Side-chain replacements in a minibinder for a MarR family protein

The target is a MarR family protein from Methanobacteriaceae, possibly a single domain of it. Its site combines a strand, which pairs with the fourth strand of a 66-residue minibinder, and a neighbouring helical surface.

Target sequence: MRITLIKEQTAEELIGEMENTYGSLEKLEKKAKITNNRLFYSDLEAWKYYLKHLDESIKETHTVVTNKIALSEFDINILNTIKTKNPESISELSRLLDKNTCTVLAKVKKLSENGFIELKDGKKNRKIPIVSFDEITIAI

Starting binder: MKVTYPELISDRQALVEFEDEKGATGFVYVEQDKDGTILVRSRLPEPTPEPIDTAIDLFKEMRAAQ

Folding the sequences together gives this model.
């Protein structure tokens, strides 16, 4: 089974992310040369390309390949509720789902470990669940 | 898309770089955990399965050749 999460980025979004991460093309180029890290070279080439192709987009994906993972109806309901209702805590998410908070937290942690949910810090040490992808594809 | 740079980082990790016909570059990063689950992250001009499959195959081939 293959489960793929897809997020589309515009050229502007990618360039903005690169600027936030590295500061400038020059700094990234220097970092790539000093470290000889292929991921920095890949980012450098992408940044250069999309500066010249502002009308294009790029796709980020996360894929899980396994014979053991299933997305349950409860998992899909969690993901959809996060995406559409934007809860600001696990407690709020649990209330929206009408489920026990400990049960929801356990599922959210598993989904986060598999890359389906990002957890960000919120007010009063709350964790805010984020679903950033636009599409899920399942290939059997 | 075509492979421009395959790299085996460890027994459990590979990076494969790709380029399309327009010169847009992308990558596929492959990781295999202890349970045998394969986790793939990619940034590609198109969300097609072929580059992901190619990267997984290259990861397995490069690991076997060590």
């Amino acid at each position: 089974m293959r489960i793929t999460l897809i997020k589309e980025q515009t050229a502007e979004e990618l360039i903005g992310e690169m600027e936030n991460t590295y500061g400038s093309l020059e700094k990234l180029e220097k970092k790539a040369k000093i470290t000889n890290n292929r991921l920095f070279y890949s980012d450098l080439e992408a940044w250069k390309y999309y500066l010249k192709h502002l009308d294009e987009s790029i796709k980020e994906t996360h894929t899980v390949v396994t014979n053991k993972i299933a997305l349950s109806e409860f998992d899909i309901n969690i993901l959809n509720t996060i995406k559409t209702k934007n809860p600001e805590s696990i407690s709020e998410l649990s209330r929206l789902l009408d489920k026990n908070t400990c049960t929801v937290l356990a599922k959210v942690k598993k989904l986060s470990e598999n890359g389906f949910i990002e957890l960000k810090d919120g007010k009063k040490n709350r964790k805010i669940p984020i679903v950033s992808f636009d599409e899920i594809t399942i290939a059997i | 898309m075509k492979v421009t740079y395959p790299e085996l980082i460890s027994d459990r990790q590979a990076l494969v770089e790709f380029e399309d016909e327009k010169g847009a570059t992308g990558f596929v990063y492959v990781e295999q955990d202890k349970d045998g689950t394969i986790l793939v992250r990619s940034r590609l001009p198109e969300p097609t399965p072929e580059p992901i499959d190619t990267a997984i195959d290259l990861f397995k081939e490069m690991r076997a050749a060590q």

All structures and binding effects here are computed predictions, not experimental results. Each round alters the parent, the best design so far. Residues belong to the binder unless marked as the target's.

1. Q: What does isoleucine in place of Val40, on the pairing strand, do? A: Predicted binding is essentially unchanged, so valine stays. Isoleucine keeps the backbone hydrogen bond with target Thr63, packs against it and adds a backbone bond to target His62, without evident benefit.

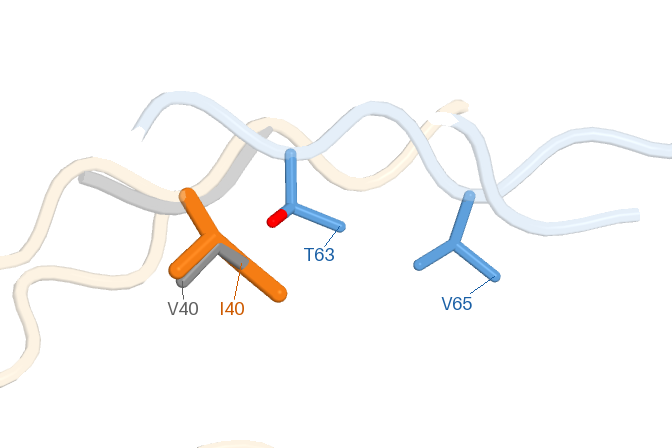
Isoleucine (new, orange) in place of Val40 (old, gray), with target Thr63 and Val65 (blue). Here and below, any dashes link polar atoms that lie close in one sampled model; the discussion ignores those that don't recur across predictions.

2. Q: How does tyrosine in place of Arg43, further along that strand, fare? A: Predicted binding is greatly reduced, and arginine stays. It forms a salt bridge with target Asp43 and lies against target Ile58 and Glu60. Neutral tyrosine probably suits this acidic patch poorly, though the variant cannot be placed reliably.

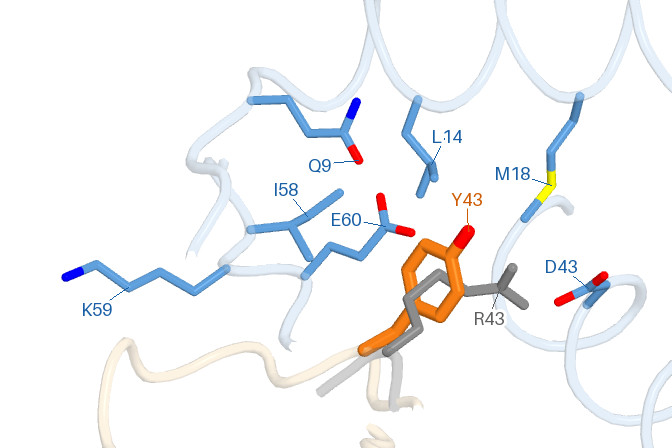
Tyrosine in place of Arg43, with target residues including Asp43, Ile58 and Glu60.

3. Q: And histidine in place of neighbouring Ser42? A: This reduces predicted binding, so serine remains. Serine pairs its backbone with target Thr61 and also hydrogen-bonds to that residue. A ring may be too bulky here, but the modelled complex is too uncertain to tell.

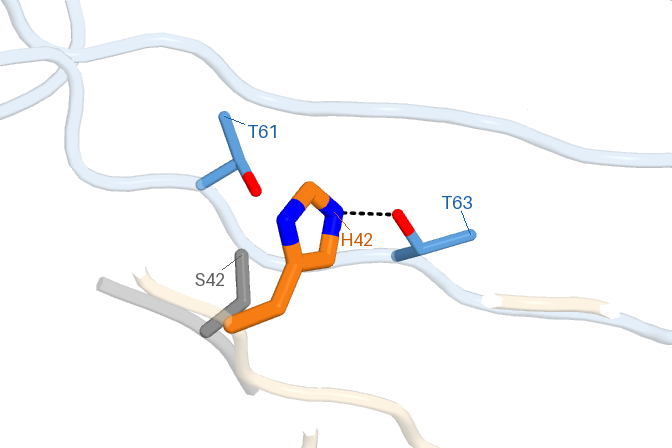
Histidine in place of Ser42, with target Thr61 and Thr63.

4. Q: What follows from serine in place of Thr25, on the third strand? A: Predicted binding holds steady, and the parent stands. Threonine rests against target Glu45, whereas serine only grazes target Ser42, Glu45 and Ala46. The lost methyl group apparently contributes little.

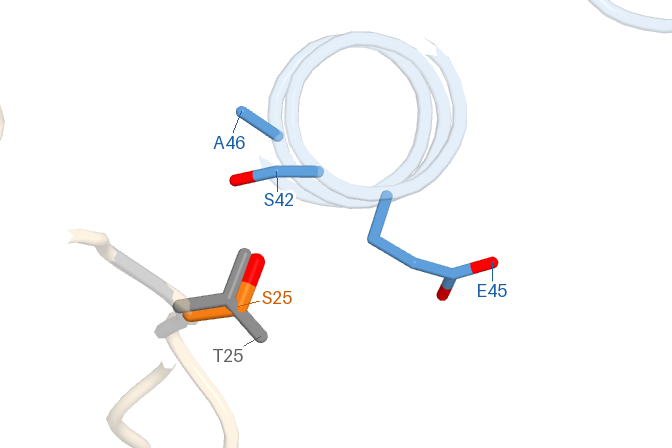
Serine in place of Thr25, with target Ser42, Glu45 and Ala46.

5. Q: What about aspartate in place of second-strand Glu17, with isoleucine in place of Thr25? A: Predicted binding is about the same, and neither is kept. Aspartate preserves the salt bridge to target Arg38, and isoleucine the packing against target Glu45. A hydrogen bond from Asp17 to target Ser42 and a bridge from Glu7 to target Arg38 bring no net gain.

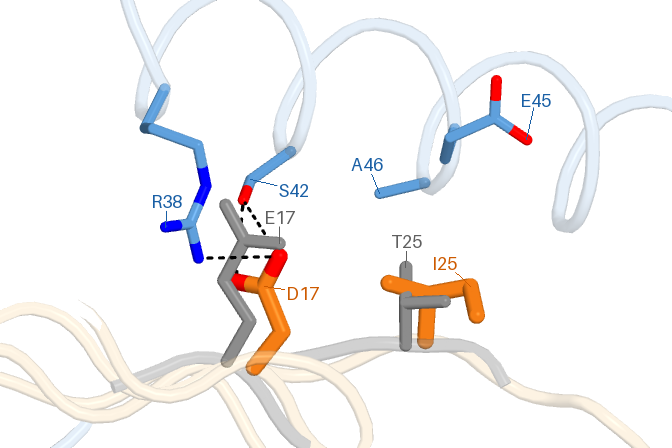
Isoleucine in place of Thr25 and aspartate in place of Glu17, with target Arg38, Ser42 and Glu45.

6. Q: What does aspartate in place of Arg41, on the pairing strand, do? A: Predicted binding is improved, and Asp41 joins the parent. Arginine only brushes target Thr61 and His62, while the short carboxylate hydrogen-bonds to that histidine. Lys22 also gains a salt bridge with target Glu56, and both contacts may help.

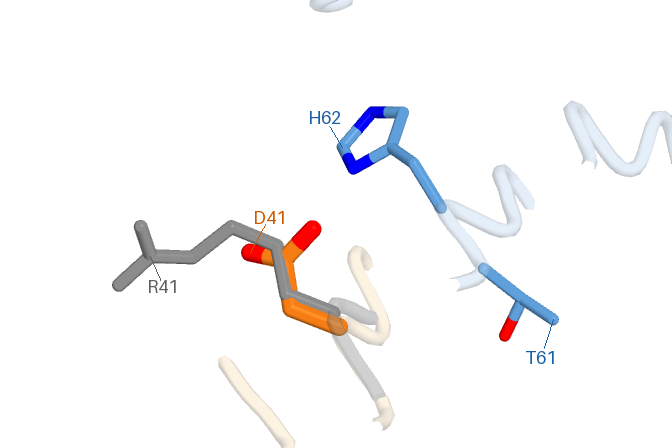
Aspartate in place of Arg41, with target Thr61 and His62.

7. Q: And aspartate in place of Leu44, at that strand's end? A: Predicted binding is reduced, so leucine stays. The backbone bond with target Lys59 survives, but the bridge from Lys22 to target Glu56 disappears. That loss, or aspartate's low strand preference, may be responsible.

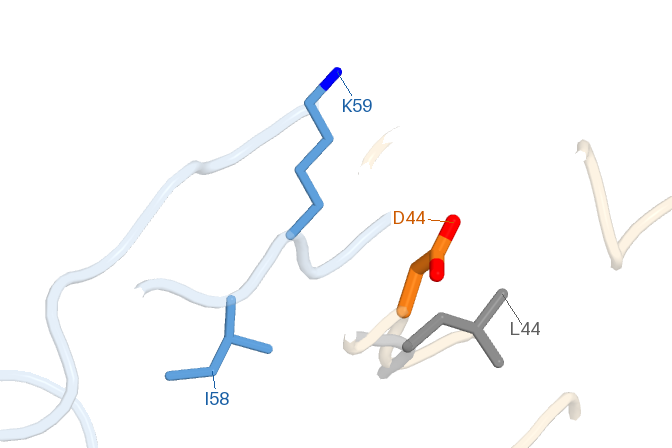
Aspartate in place of Leu44, with target Ile58 and Lys59.

8. Q: How does proline in place of Thr25 fare? A: It improves predicted binding and is carried forward. In this parent threonine hardly reaches target Glu45 and Ala46, whereas proline packs against both and target Tyr49. Its compact ring seems to fit the helix well enough to outweigh lost packing between Thr37 and target Thr66.

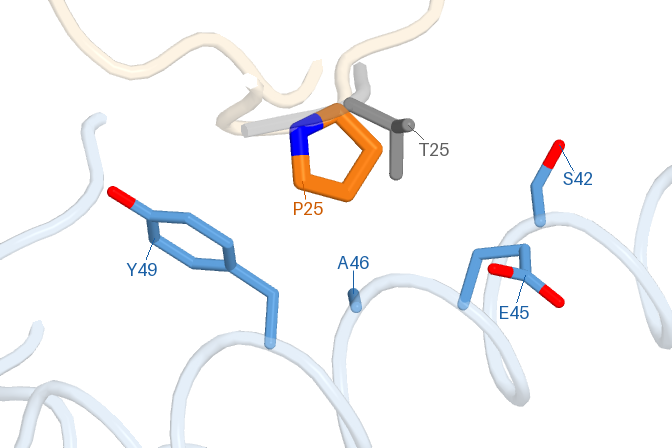
Proline in place of Thr25, with target Glu45, Ala46 and Tyr49.

9. Q: What follows from valine in place of Leu39 and proline in place of Asp41? A: The pair reduces predicted binding and is dropped. Position 39 loses its packing against target Val64, and position 41 its hydrogen bond to target His62. Either loss could matter, despite new Glu17 contacts with target Arg38 and Ser42.

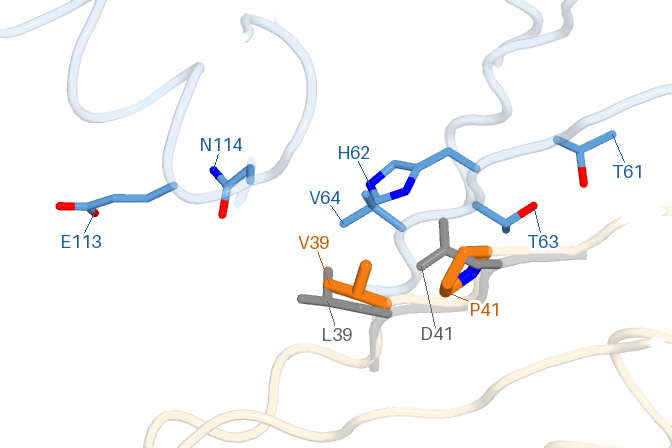
Valine in place of Leu39 and proline in place of Asp41, with target His62, Thr63 and Val64.

10. Q: What about histidine in place of third-strand Phe27, with arginine in place of Val40? A: Predicted binding is improved, and both enter the parent. Position 27 trades packing against target Leu39 for packing and a hydrogen bond with target Ser42. Arg40 keeps its backbone pairing but approaches the similarly charged target Arg2, which loses its bridge with Asp53. Ile38 loses its backbone bond with target Val65, while Glu46 gains a bridge to target Lys59. Neither replacement is tested alone.

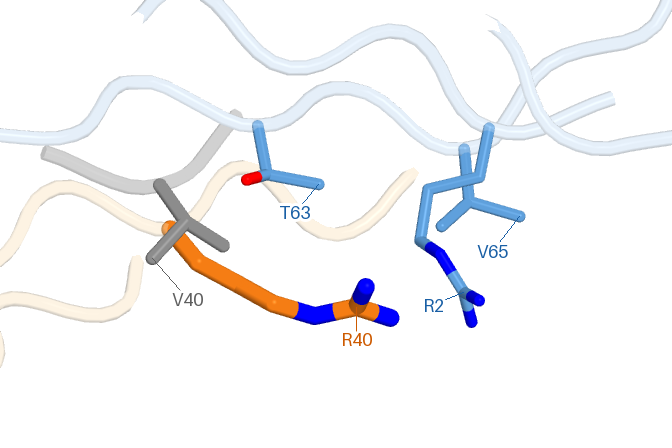
Arginine in place of Val40, with target Arg2, Thr63 and Val65.

11. Q: What does phenylalanine in place of Leu39 do? A: Predicted binding is roughly unchanged, and the parent stands. Leucine now only skims target Thr63. The larger ring reaches target Val64, but that contact yields no clear advantage here.

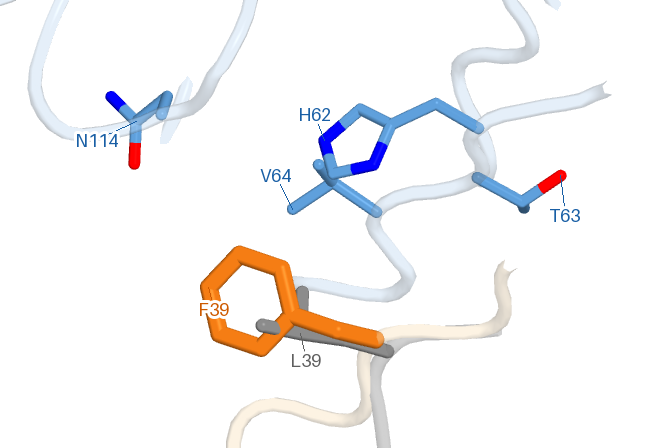
Phenylalanine in place of Leu39, with target Thr63, Val64 and Asn114.

12. Q: How do phenylalanine in place of Ile38 and leucine in place of Pro45 fare? A: Predicted binding is sharply reduced, and both are discarded. Phe38 restores backbone pairing with target Val65, and Leu45, like proline, makes only glancing contact. Asp41's packing against target His62 and Glu46's bridge to target Lys59 vanish. The contacts hardly explain so large a drop, though removing proline may loosen its loop.

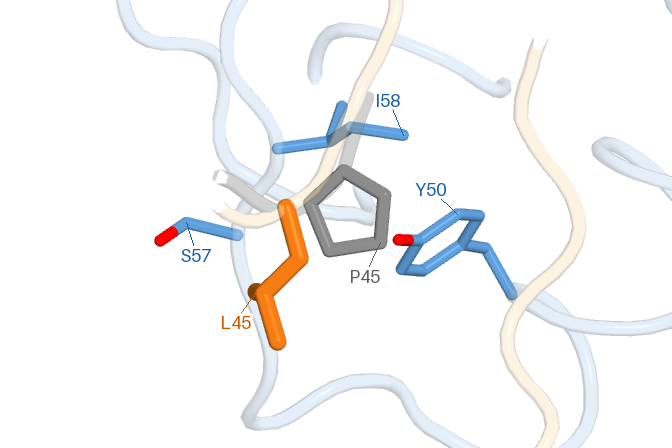
Leucine in place of Pro45, with target Tyr50, Ser57 and Ile58.

13. Q: What about phenylalanine in place of Leu39, with valine in place of Arg40? A: Together they improve predicted binding, giving a new parent. Phe39 packs against target Val64 and Asn114, Ile38 pairs with target Val65, and Asp53 regains target Arg2, although Glu46 loses its bridge. Since phenylalanine alone makes little difference, relieving charge repulsion probably matters, perhaps in concert with the ring.

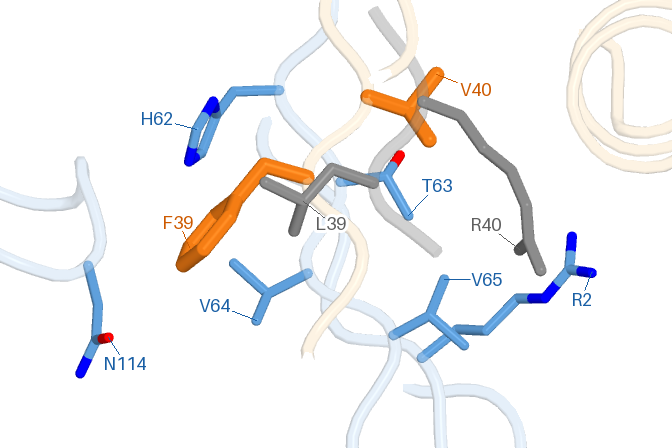
Valine in place of Arg40 and phenylalanine in place of Leu39, with target Arg2, Val64, Val65 and Asn114.

14. Q: What follows from phenylalanine in place of Gly23, on the third strand? A: Predicted binding scarcely moves, so glycine stays. Either residue only brushes target Tyr49, suggesting that the ring finds nothing to settle against.

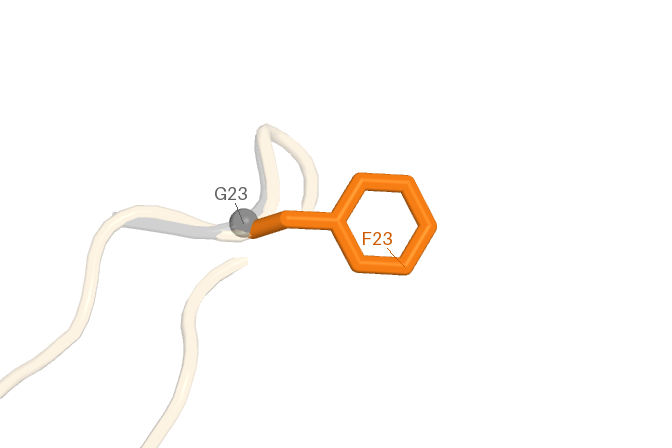
Phenylalanine in place of Gly23, with no target residue near enough to draw.

15. Q: And arginine in place of first-strand Glu7, with leucine in place of third-strand Ala24? A: Predicted binding is greatly reduced, and neither is kept. Position 7, Leu15 and Glu17 all stop packing against target Arg38, although Thr4 gains hydrogen bonds to it. Leu24 extends alanine's contact with target Tyr49 to target Tyr50. Repulsion from Arg7 or crowding by Leu24 could be responsible.

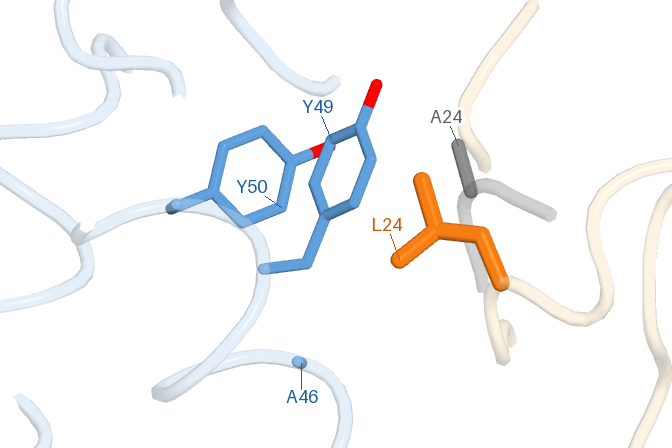
Leucine in place of Ala24, with target Ala46, Tyr49 and Tyr50.

16. Q: What does histidine in place of Val40 do? A: It reduces predicted binding, so valine remains. Histidine keeps the backbone bond with target Thr63 and adds packing there, but Ile38 loses its hold on target Val65. As with arginine, a larger side chain may disturb the adjacent pairing.

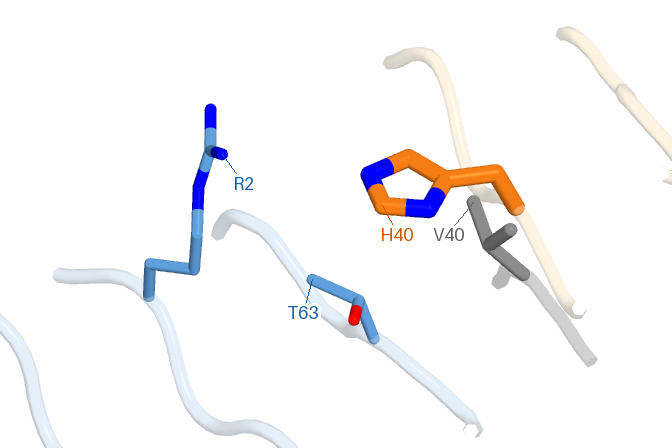
Histidine in place of Val40, with target Arg2 and Thr63.

17. Q: How do arginine in place of Asp41 and threonine in place of Asp53, on the binder's helix, fare? A: Predicted binding is reduced, and both aspartates stay. The hydrogen bond to target His62 becomes simple packing, and the bridge to target Arg2 becomes a hydrogen bond. Arg43 also leaves target Glu60. Round 6 suggests that Arg41 explains at least part of the loss.

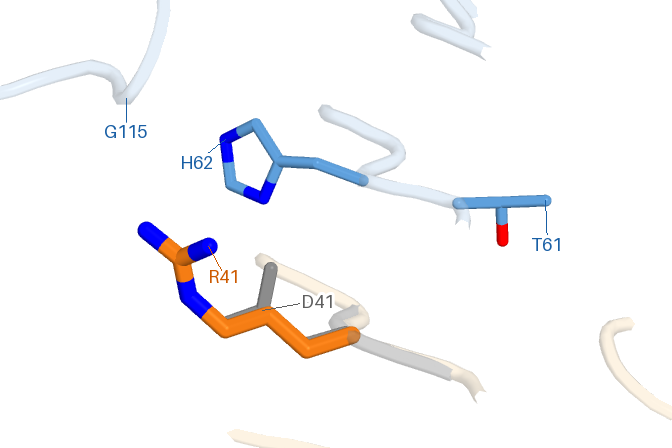
Arginine in place of Asp41, with target Thr61, His62 and Gly115.

18. Q: What about valine in place of His27, with threonine in place of Val40? A: Predicted binding is about level, and the parent stands. Val27 packs against target Ser42 without histidine's hydrogen bond, which therefore seems dispensable here. Threonine, shaped much like valine, preserves pairing with target Thr63.

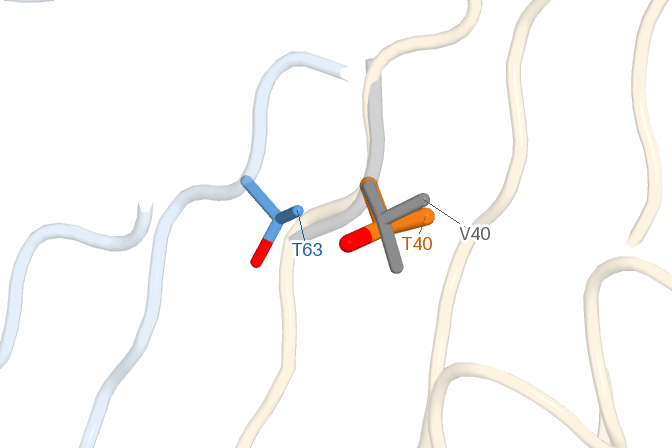
Threonine in place of Val40, with target Thr63.

The best design comes from round 13, with predicted binding greatly improved over the start. It carries Pro25, His27, Phe39 and Asp41.

Final binder: MKVTYPELISDRQALVEFEDEKGAPGHVYVEQDKDGTIFVDSRLPEPTPEPIDTAIDLFKEMRAAQ

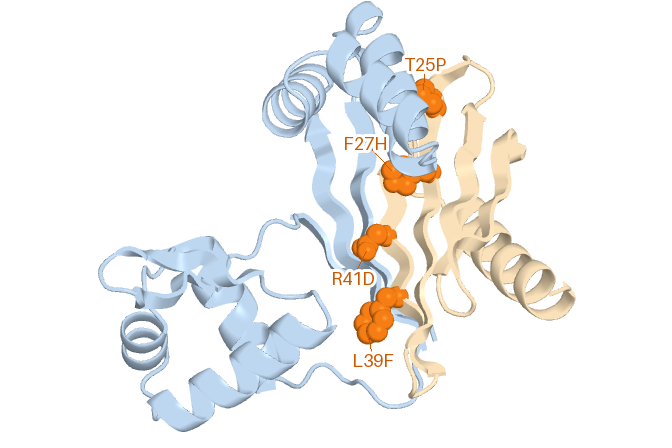
The final complex, with the target pale blue, the binder pale orange and side chains that differ from the start as orange spheres.

The predictions favor a binder strand, residues 38 to 44, paired with target Lys59 through Val65. Along it they prefer arginine at 43 for target Asp43, small polar serine at 42, and aspartate at 41 for target His62. Position 39 appears to suit a sizeable hydrophobic group. Position 40 suits a beta-branched residue, with Asp53 free to bridge to target Arg2.

Against the target's helix, they favor compact Ala24 and Pro25 near target Tyr49, and acidic residues at 7 and 17 around target Arg38. Positions 23 and 27 seem more tolerant. They disfavor tyrosine at 43, histidine at 40 or 42, aspartate at 44, and arginine at 41 and probably 40. Val39 with Pro41, Phe38 with Leu45, and Arg7 with Leu24 are also disfavored, though only as pairs, since their separate effects are unknown.